The target is an acyl carrier protein from Novosphingobium sp. B1, or possibly one domain of it. The binding site is a largely helical surface with adjoining loops, where hydrophobic side chains lie among acidic ones.

Target sequence: MTLPDYITRYLRNPLICPRQDRITDPLATWSDLGMHDGARDLARWEIAMLIEDETGCPMIADDVIEKWETLADVAEAAMWFEGVVV

The starting binder is an antibody Fv: VH: EVQLVESGGGVVQPGRSLRLSCAASGFTFSNYSMHWVRQAPGKGPEWVAVIRSNGSDKHSADSVKGRFTISRDNSFNTLYLQMNSLGPEDTAVYYCARSRSGSIKYLPLIRFDFWGQGTLVTVSS VL: QSVLTQPPSVSGAPGQRVTISCTGSSSNIGDDNYVHWYQQLPGRAPKLLIFDYNRRHSGVPDRFSGSKSGTSASLAITGLQTEDEAYYYCQSADTSLNALVFGGGTKVTVL

Here is the predicted structure of the unmutated complex.
């Protein structure tokens, strides 16, 4: 399970993701990436916007986004929305 | 090409009302949150209000809360701002702007990837 | 008074580097809220230049860059060109105000 390039480019910004060494671990949580509390929510919603922009899908519902806990969750979501818009 | 065209600005007396419109084209309007941002002469921009793509989630700056109402009609790709009880402090160029996310909970990530040219509102006696 | 503080003006000769500061507080930039930058040419609408501290919007030359430290952010323009003469605004969100907030703007003058 791999993150799309546009999501990895976002995470490879040290101003955003403190634990650069954890980006390749699909089981990494937001906390494992060094993102706590508000930073986690910023990452969730920024990634949702990246998926929306890349795929052209409608705005992803908040309750869907709130369930993303690991990079695997994000990768699975991106794959789903890429397939739905085709 | 993406376009946002504001209209409805003008000169009005204090205490009066005015309704601004913003016509959108060149993108799927219903996929975007929409905002009003105003800029008084010689000053930086001031965010006024947001409405999410669903039309129901709204939030306004404290300076206009209770006086201004943002709304949208996704069938006609149009954003509105109803401005009541106008005062001299409301004199500004009013821009409409779009963002991919405008969740009331998550304002911290909001950025405006496109702005209209603006419409001038002057409140004077 | 703008919530975010920017210098009113900066200037430089063609080819030089200029920086524009954006000073906030613990309730905005210091609360890990993102910083975005806009360019406004005279008589034109603002356009997005830099977002998420340091990411360039599509079509923005790499001589524009952004950074963040503590409660402040900075926009740098290297290799200054005459077309860079414009107003520049920073924008973030403020948790205490529950609002989006802007700087007062900085005029860049190319000498």
């Amino acid at each position: 399970m791999t993150l799309p390039d546009y999501i990895t480019r976002y995470l490879r910004n040290p101003l955003i993701c403190p634990r650069q060494d954890r980006i390749t671990d699909p089981l990494a949580t937001w906390s494992d990436l060094g993102m706590h509390d508000g930073a986690r929510d910023l990452a969730r919603w920024e990634i949702a916007m990246l998926i929306e922009d890349e795929t052209g899908c409608p705005m992803i519902a908040d309750d869907v986004i709130e369930k993303w806990e690991t990079l695997a969750d994000v990768a699975e979501a991106a794959m789903w929305f890429e397939g739905v818009v085709v | 090409e993406v376009q946002l065209v504001e209209s409805g600005g003008g000169v009005v007396q204090p205490g009066r009302s005015l309704r601004l419109s913003c016509a959108a084209s060149g993108f799927t309007f219903s996929n975007y949150s929409m905002h009003w941002v105003r800029q008084a002469p010689g000053k930086g921009p001031e965010w006024v209000a947001v409405i999410r793509s669903n039309g129901s989630d709204k939030h306004s700056a404290d300076s206009v809360k209770g006086r201004f109402t943002i709304s949208r009609d996704n069938s006609f790709n149009t954003l509105y701002l109803q401005m009541n009880s106008l005062g001299p402090e409301d004199t500004a160029v009013y821009y409409c702007a779009r963002s991919r996310s405008g969740s009331i909970k998550y304002l911290p990530l909001i950025r405006f990837d496109f702005w209209g040219q603006g419409t001038l509102v002057t409140v004077s006696s | 008074q703008s919530v975010l503080t920017q210098p009113p003006s900066v200037s430089g000769a063609p080819g030089q580097r200029v920086t524009i500061s954006c000073t906030g507080s613990s309730s905005n930039i210091g609360d890990d809220n993102y910083v975005h930058w806009y360019q406004q040419l005279p008589g034109r609408a603002p356009k997005l230049l830099i977002f998420d501290y340091n990411r360039r919007h599509s079509g923005v030359p790499d001589r524009f860059s952004g950074s963040k430290s503590g409660t402040s952010a900075s926009l740098a323009i290297t290799g200054l060109q005459t077309e860079d003469e414009a107003y520049y605004y920073c924008q973030s969100a403020d948790t205490s105000l529950n609002a989006l907030v802007f700087g007062g703007g900085t005029k860049v003058t190319v000498l």

Every structure here is a prediction, and every verdict on binding is inferred from those structures without any measurement. Numbering runs sequentially along each chain. Binder residues carry the label VH or VL, and unlabelled residues belong to the target.

At the start, CDR-H3 lies across L42, W45 and M49, while VH arginines and a lysine pair with E46, D53, D62 and E66. The VL loops reach Y10, N13, L15, L42 and E46.

The first mutant is VH S53Y/S101R. The serine in CDR-H2 only grazes M59, and the one in CDR-H3 grazes M49 and M59. Assuming the binder acquires both substitutions, the complex is predicted to be more stable, and this becomes the best design so far. VH Y53 now rests against M59. VH R101 lies along W45, M49 and M59, forms salt bridges with E52 and D62, and hydrogen-bonds to the I60 backbone. Arginine plausibly suits this spot because its long stem covers hydrophobic surface while its charged tip reaches acids, though the tyrosine may share the credit.

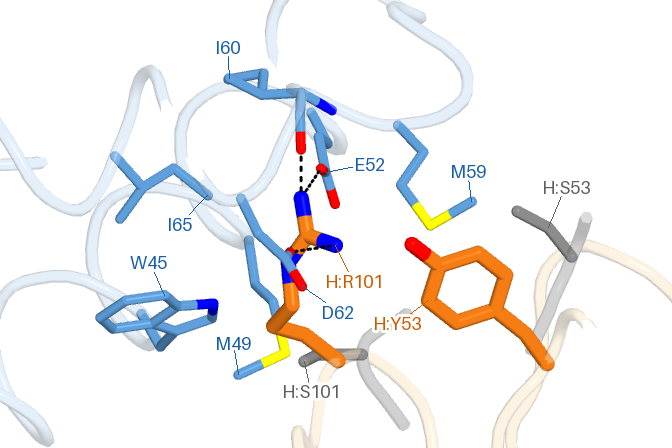
VH S53Y/S101R near W45, M49, E52, M59 and D62, with old side chains gray, new ones orange and target residues blue. Here and below, any dashes link polar atoms that lie close in one sampled model; the text follows the consensus of the predictions, so the two can differ.

VH P108V with VL D52N changes a CDR-H3 proline that touches L42 and a CDR-L2 aspartate close to the like-charged E46. Against the target, the pair makes for a far worse predicted binder. The mutant cannot be placed reliably, so there are no new contacts to read. Removing a charge repulsion sounds helpful, but the proline may hold the loop in shape, or the aspartate may organize nearby binder residues.

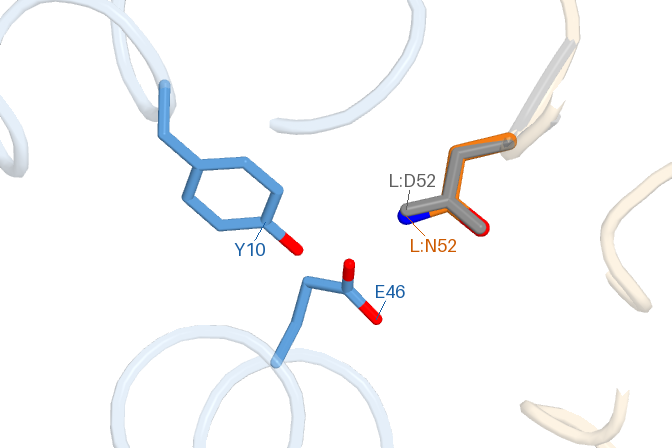
VL D52N near Y10 and E46, with the mutant laid onto the earlier design's pose.

In VH Y53R/L109F, the outgoing tyrosine touches M59, and the CDR-H3 leucine touches L42, W45 and E46. This mutant is predicted to bind the target worse. The arginine still meets M59. The phenylalanine keeps L42 and W45 and reaches G38 and D41, while VH R101 loses M49. The larger ring may disturb the fit of the loop, or arginine may be a poorer partner for methionine.

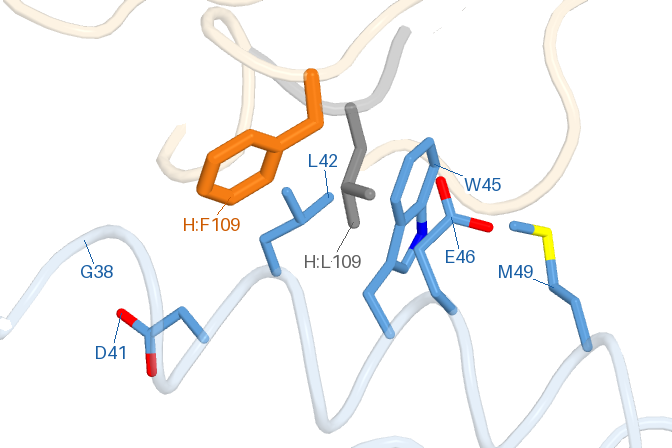
VH L109F among G38, D41, L42, W45, E46 and M49.

VH N31Y/Y53D replaces a CDR-H1 asparagine that brushes P58 and M59, along with the tyrosine on M59. With these substitutions, the complex is expected to be about as stable as before, and they are not kept. VH Y31 settles against C57 and P58, and VH D53 retains M59. VH R100 changes backbone partners, while VH R52 and VH R101 lose their salt bridges to D62. Gains and losses appear to cancel.

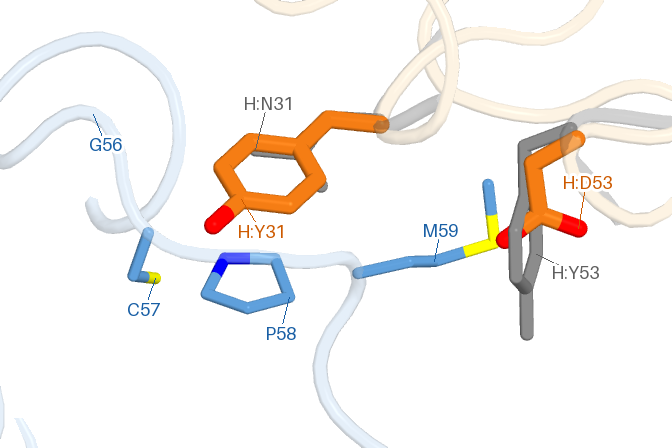
VH N31Y/Y53D beside C57, P58 and M59, with the old binder laid onto the new pose.

VH L109F with VL F51T alters the leucine on L42, W45 and E46 and a framework phenylalanine that has no lasting target contact. The combination makes for a far worse binder in the prediction. VH F109 touches L42 and W45, and VL T51 stays off the target, but the hydrogen bonds from VL Y34 to Y10 and VL N54 to N13 disappear. The framework ring may support these loops from behind, although the change in VH could also shift them.

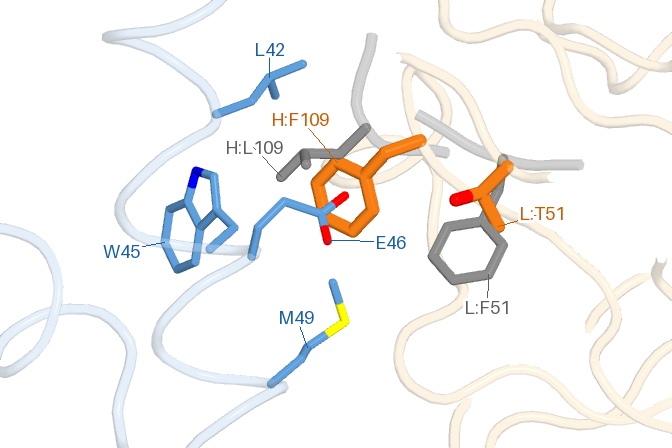
VH L109F and VL F51T, shown with L42, W45, E46 and M49.

VH Y106F/L109I changes a CDR-H3 tyrosine lying on W45, together with that same leucine. The mutant is predicted to bind about as well and is not carried forward. The phenylalanine touches D41 and W45, and the isoleucine touches L42 and W45. Both substitutions roughly preserve size and hydrophobic surface, which probably explains the tolerance.

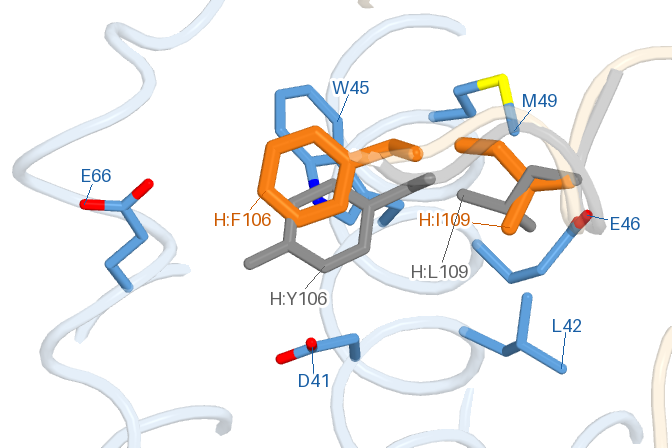
VH Y106F/L109I near D41, L42, W45 and M49.

VH I104P with VL D31G involves residues in CDR-H3 and CDR-L1, neither of which touches the target consistently. With the pair in place, the modelled complex is more stable, and this becomes the best design so far. Neither new residue makes a steady contact either, but the neighbouring VL D32 now sits against G38 and A39, while VH L109 loses E46. The effect is presumably indirect. Proline may stiffen CDR-H3, and glycine may let CDR-L1 settle while removing a negative charge from a binder facing an acidic target.

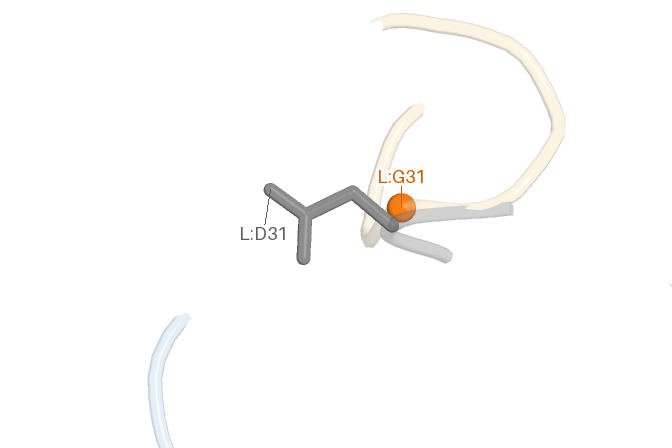
VL D31G, with no target residue close enough to be drawn.

VH Y53K/R100S replaces the tyrosine on M59 and a CDR-H3 arginine that touches M49, hydrogen-bonds to its backbone and pairs with E52 and D53. These substitutions make for a far worse predicted binder. The lysine keeps M59 and the serine keeps M49, but the arginine's hydrogen bond and salt bridges are gone. Losing charge pairing is a likely cause, though the lysine may contribute.

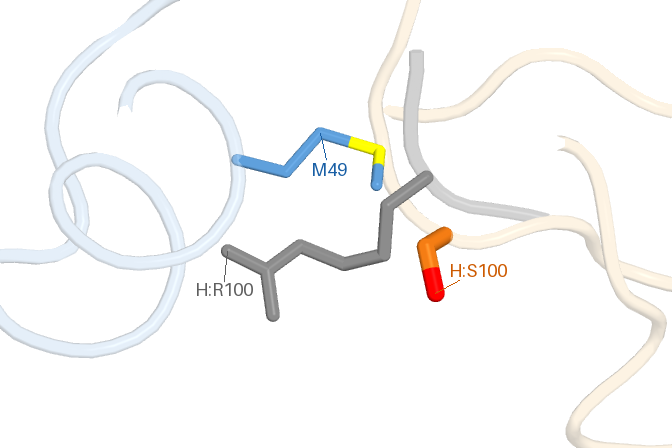
VH R100S beside M49, with the old binder laid onto the new pose.

VL D32Q/Y34W lies in CDR-L1. The aspartate touches G38 and A39 and hydrogen-bonds to the A39 backbone, while the tyrosine bonds to Y10 and touches L42. The mutant is expected to bind far worse. Glutamine preserves G38 and the backbone bond, but tryptophan meets I16 instead of Y10 and L42, and VL N54 loses L15. The bulkier ring, which lacks tyrosine's hydroxyl, is the likelier problem.

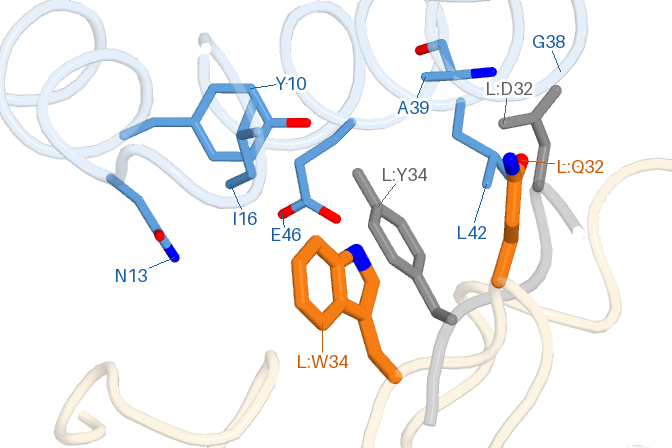
VL D32Q/Y34W among Y10, I16, G38, A39 and L42.

VH R101S with VL N54S restores the original serine in place of the arginine that now engages W45, M59, E52 and the I60 backbone. It also shortens a CDR-L2 asparagine that bonds to N13 and touches L15. Given both changes, the complex is predicted to be less stable. VH S101 merely brushes M49, and VL S54 keeps N13 but lets go of L15. Serine seems too short to do the arginine's work.

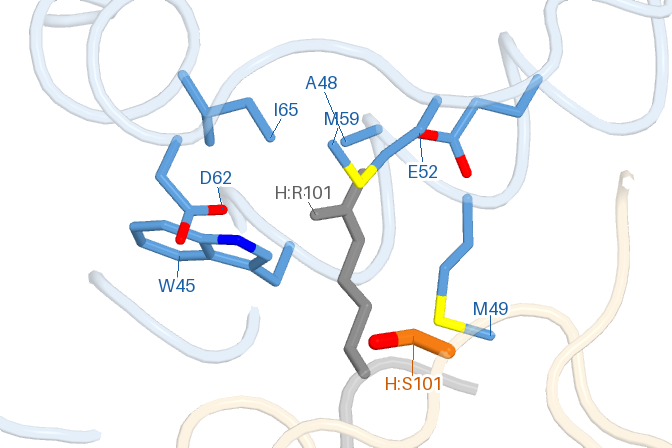
VH R101S near W45, M49, E52, M59 and D62.

VH N31Q with VL Y53V changes the asparagine grazing M59 and a CDR-L2 tyrosine resting on L15. The predicted result is a far worse binder. Glutamine finds no steady partner. Valine still touches L15, but VL N54 loses that residue and VL D32 loses its packing with G38 and A39. The broad ring may help seat VL as a whole.

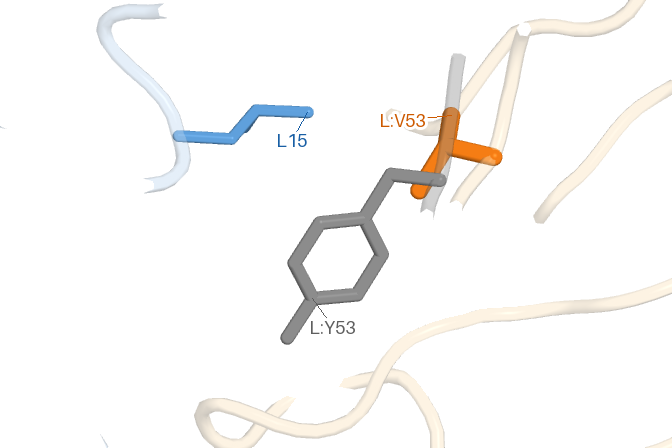
VL Y53V beside L15.

VH Y53K/L109Y replaces the tyrosine on M59 and the leucine on L42 and W45. This mutant is predicted to bind far worse. Both new side chains keep the same partners, so the contacts do not explain the drop. Each failure with an aromatic ring at VH 109 comes with a second substitution, which makes crowding there only a suspicion.

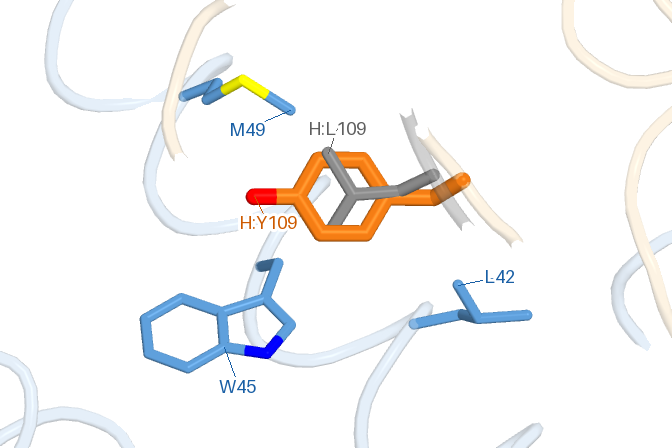
VH L109Y against L42, W45 and M49.

VH R101T/Y106Q removes the arginine spanning W45, M59, E52 and I60, and a tyrosine that here touches W45 and hydrogen-bonds to D62. If the binder takes both, the modelled complex is less stable. Threonine reaches only M49, and glutamine keeps W45 without the bond to D62. Lost charge pairing and reduced coverage of W45 could both matter.

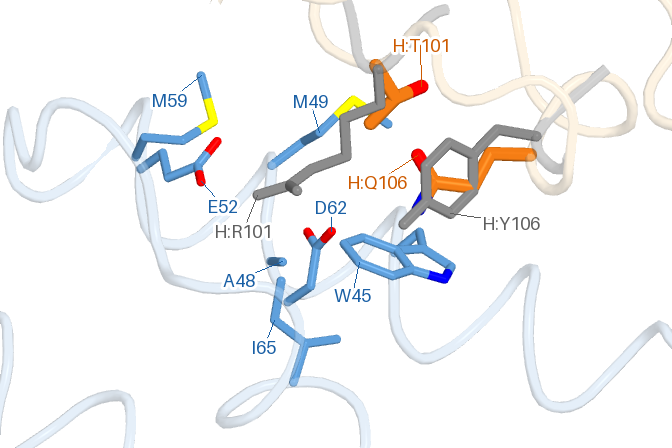
VH R101T/Y106Q near W45, M49, E52, M59 and D62.

VH R101Y/K105R changes that arginine again, along with a CDR-H3 lysine that now only skims E66. The pair makes for a worse predicted binder. The tyrosine scarcely reaches M49, and the new arginine scarcely reaches D62. Bulk alone does not appear to replace a flexible, positively charged side chain at VH 101.

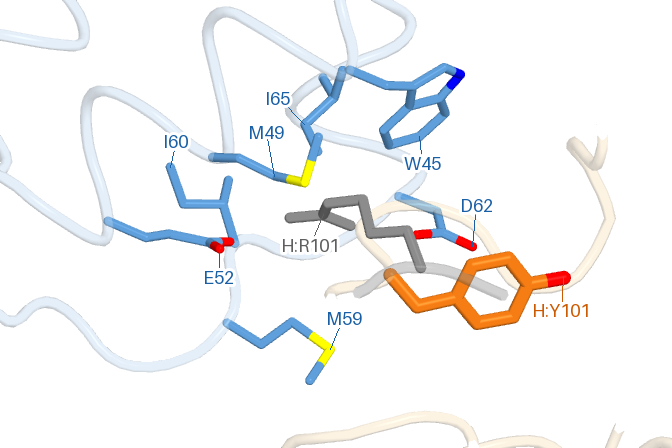
VH R101Y near W45, M49, E52, M59 and I60.

VH N31Y with VL Y53D replaces the asparagine beside M59 and the tyrosine on L15. The mutant is expected to bind far worse. VH Y31 meets P58 and M59, and CDR-H3 gains contact with D41 and W45. However, the aspartate leaves the target, and the VL hydrogen bonds to Y10 and N13 are lost. Since VH N31Y appeared earlier in a neutral mutant, suspicion falls on the aspartate, a poor partner for leucine.

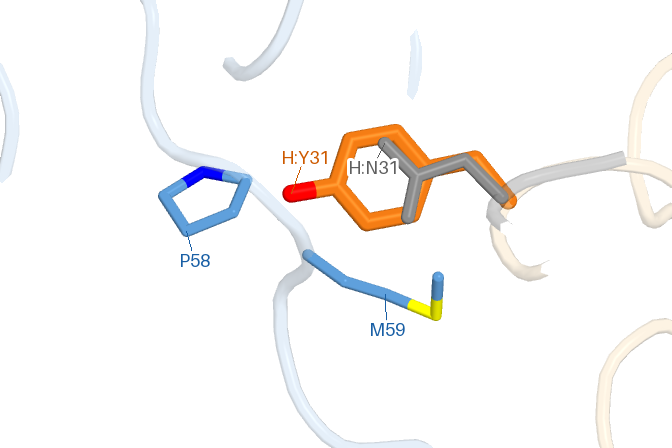
VH N31Y beside P58 and M59.

VH Y53Q/L109N puts amides in place of the tyrosine on M59 and the leucine on L42 and W45. With these substitutions, the complex is predicted to be less stable. Glutamine hardly reaches M59, and asparagine keeps only L42. VH S103 and VH P104 move against W45, apparently without making up for the lost hydrophobic contact.

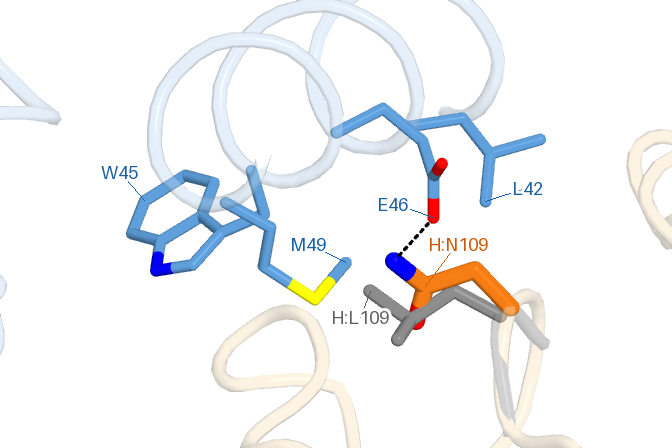
VH L109N near L42, W45, E46 and M49.

The best design overall carries VH S53Y/S101R/I104P and VL D31G. It is predicted to bind far better than the starting Fv, with moderate confidence in the modelled interface.

Final sequence: VH: EVQLVESGGGVVQPGRSLRLSCAASGFTFSNYSMHWVRQAPGKGPEWVAVIRYNGSDKHSADSVKGRFTISRDNSFNTLYLQMNSLGPEDTAVYYCARSRRGSPKYLPLIRFDFWGQGTLVTVSS VL: QSVLTQPPSVSGAPGQRVTISCTGSSSNIGGDNYVHWYQQLPGRAPKLLIFDYNRRHSGVPDRFSGSKSGTSASLAITGLQTEDEAYYYCQSADTSLNALVFGGGTKVTVL

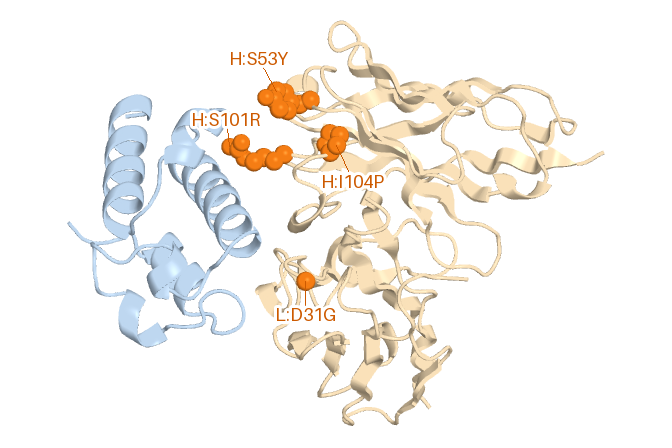
The final complex, with the target pale blue, the binder pale orange and the side chains that differ from the start as orange spheres.

The predictions favor a binder that covers L42, W45, M49 and M59 and pairs with the acids around them. Arginine is favored at VH 100, for E52 and D53, and at VH 101, for E52, W45 and M59. VH R52 pairs with D62, and VH R111 and VL R55 pair with E46, though none of these was varied. Leucine or isoleucine suits VH 109, and an aromatic ring suits VH 106. Tyrosine at VH 53 covers M59, but aspartate is tolerated there alongside VH N31Y. On the other side of the site, the predictions favor VL Y34 against Y10 and L42, VL Y53 against L15, and VL N54 against N13. VH P104 and VL G31 appear to help together by shaping the loops.

Because the substitutions come in pairs, what to avoid is less certain. The predictions argue against uncharged replacements at VH 100 or 101, aromatic or polar residues at VH 109, basic residues at VH 53, tryptophan at VL 34, and small or acidic residues at VL 53. They also favor leaving VH P108, VL F51 and VL D52 alone, even though their contacts suggest little to lose.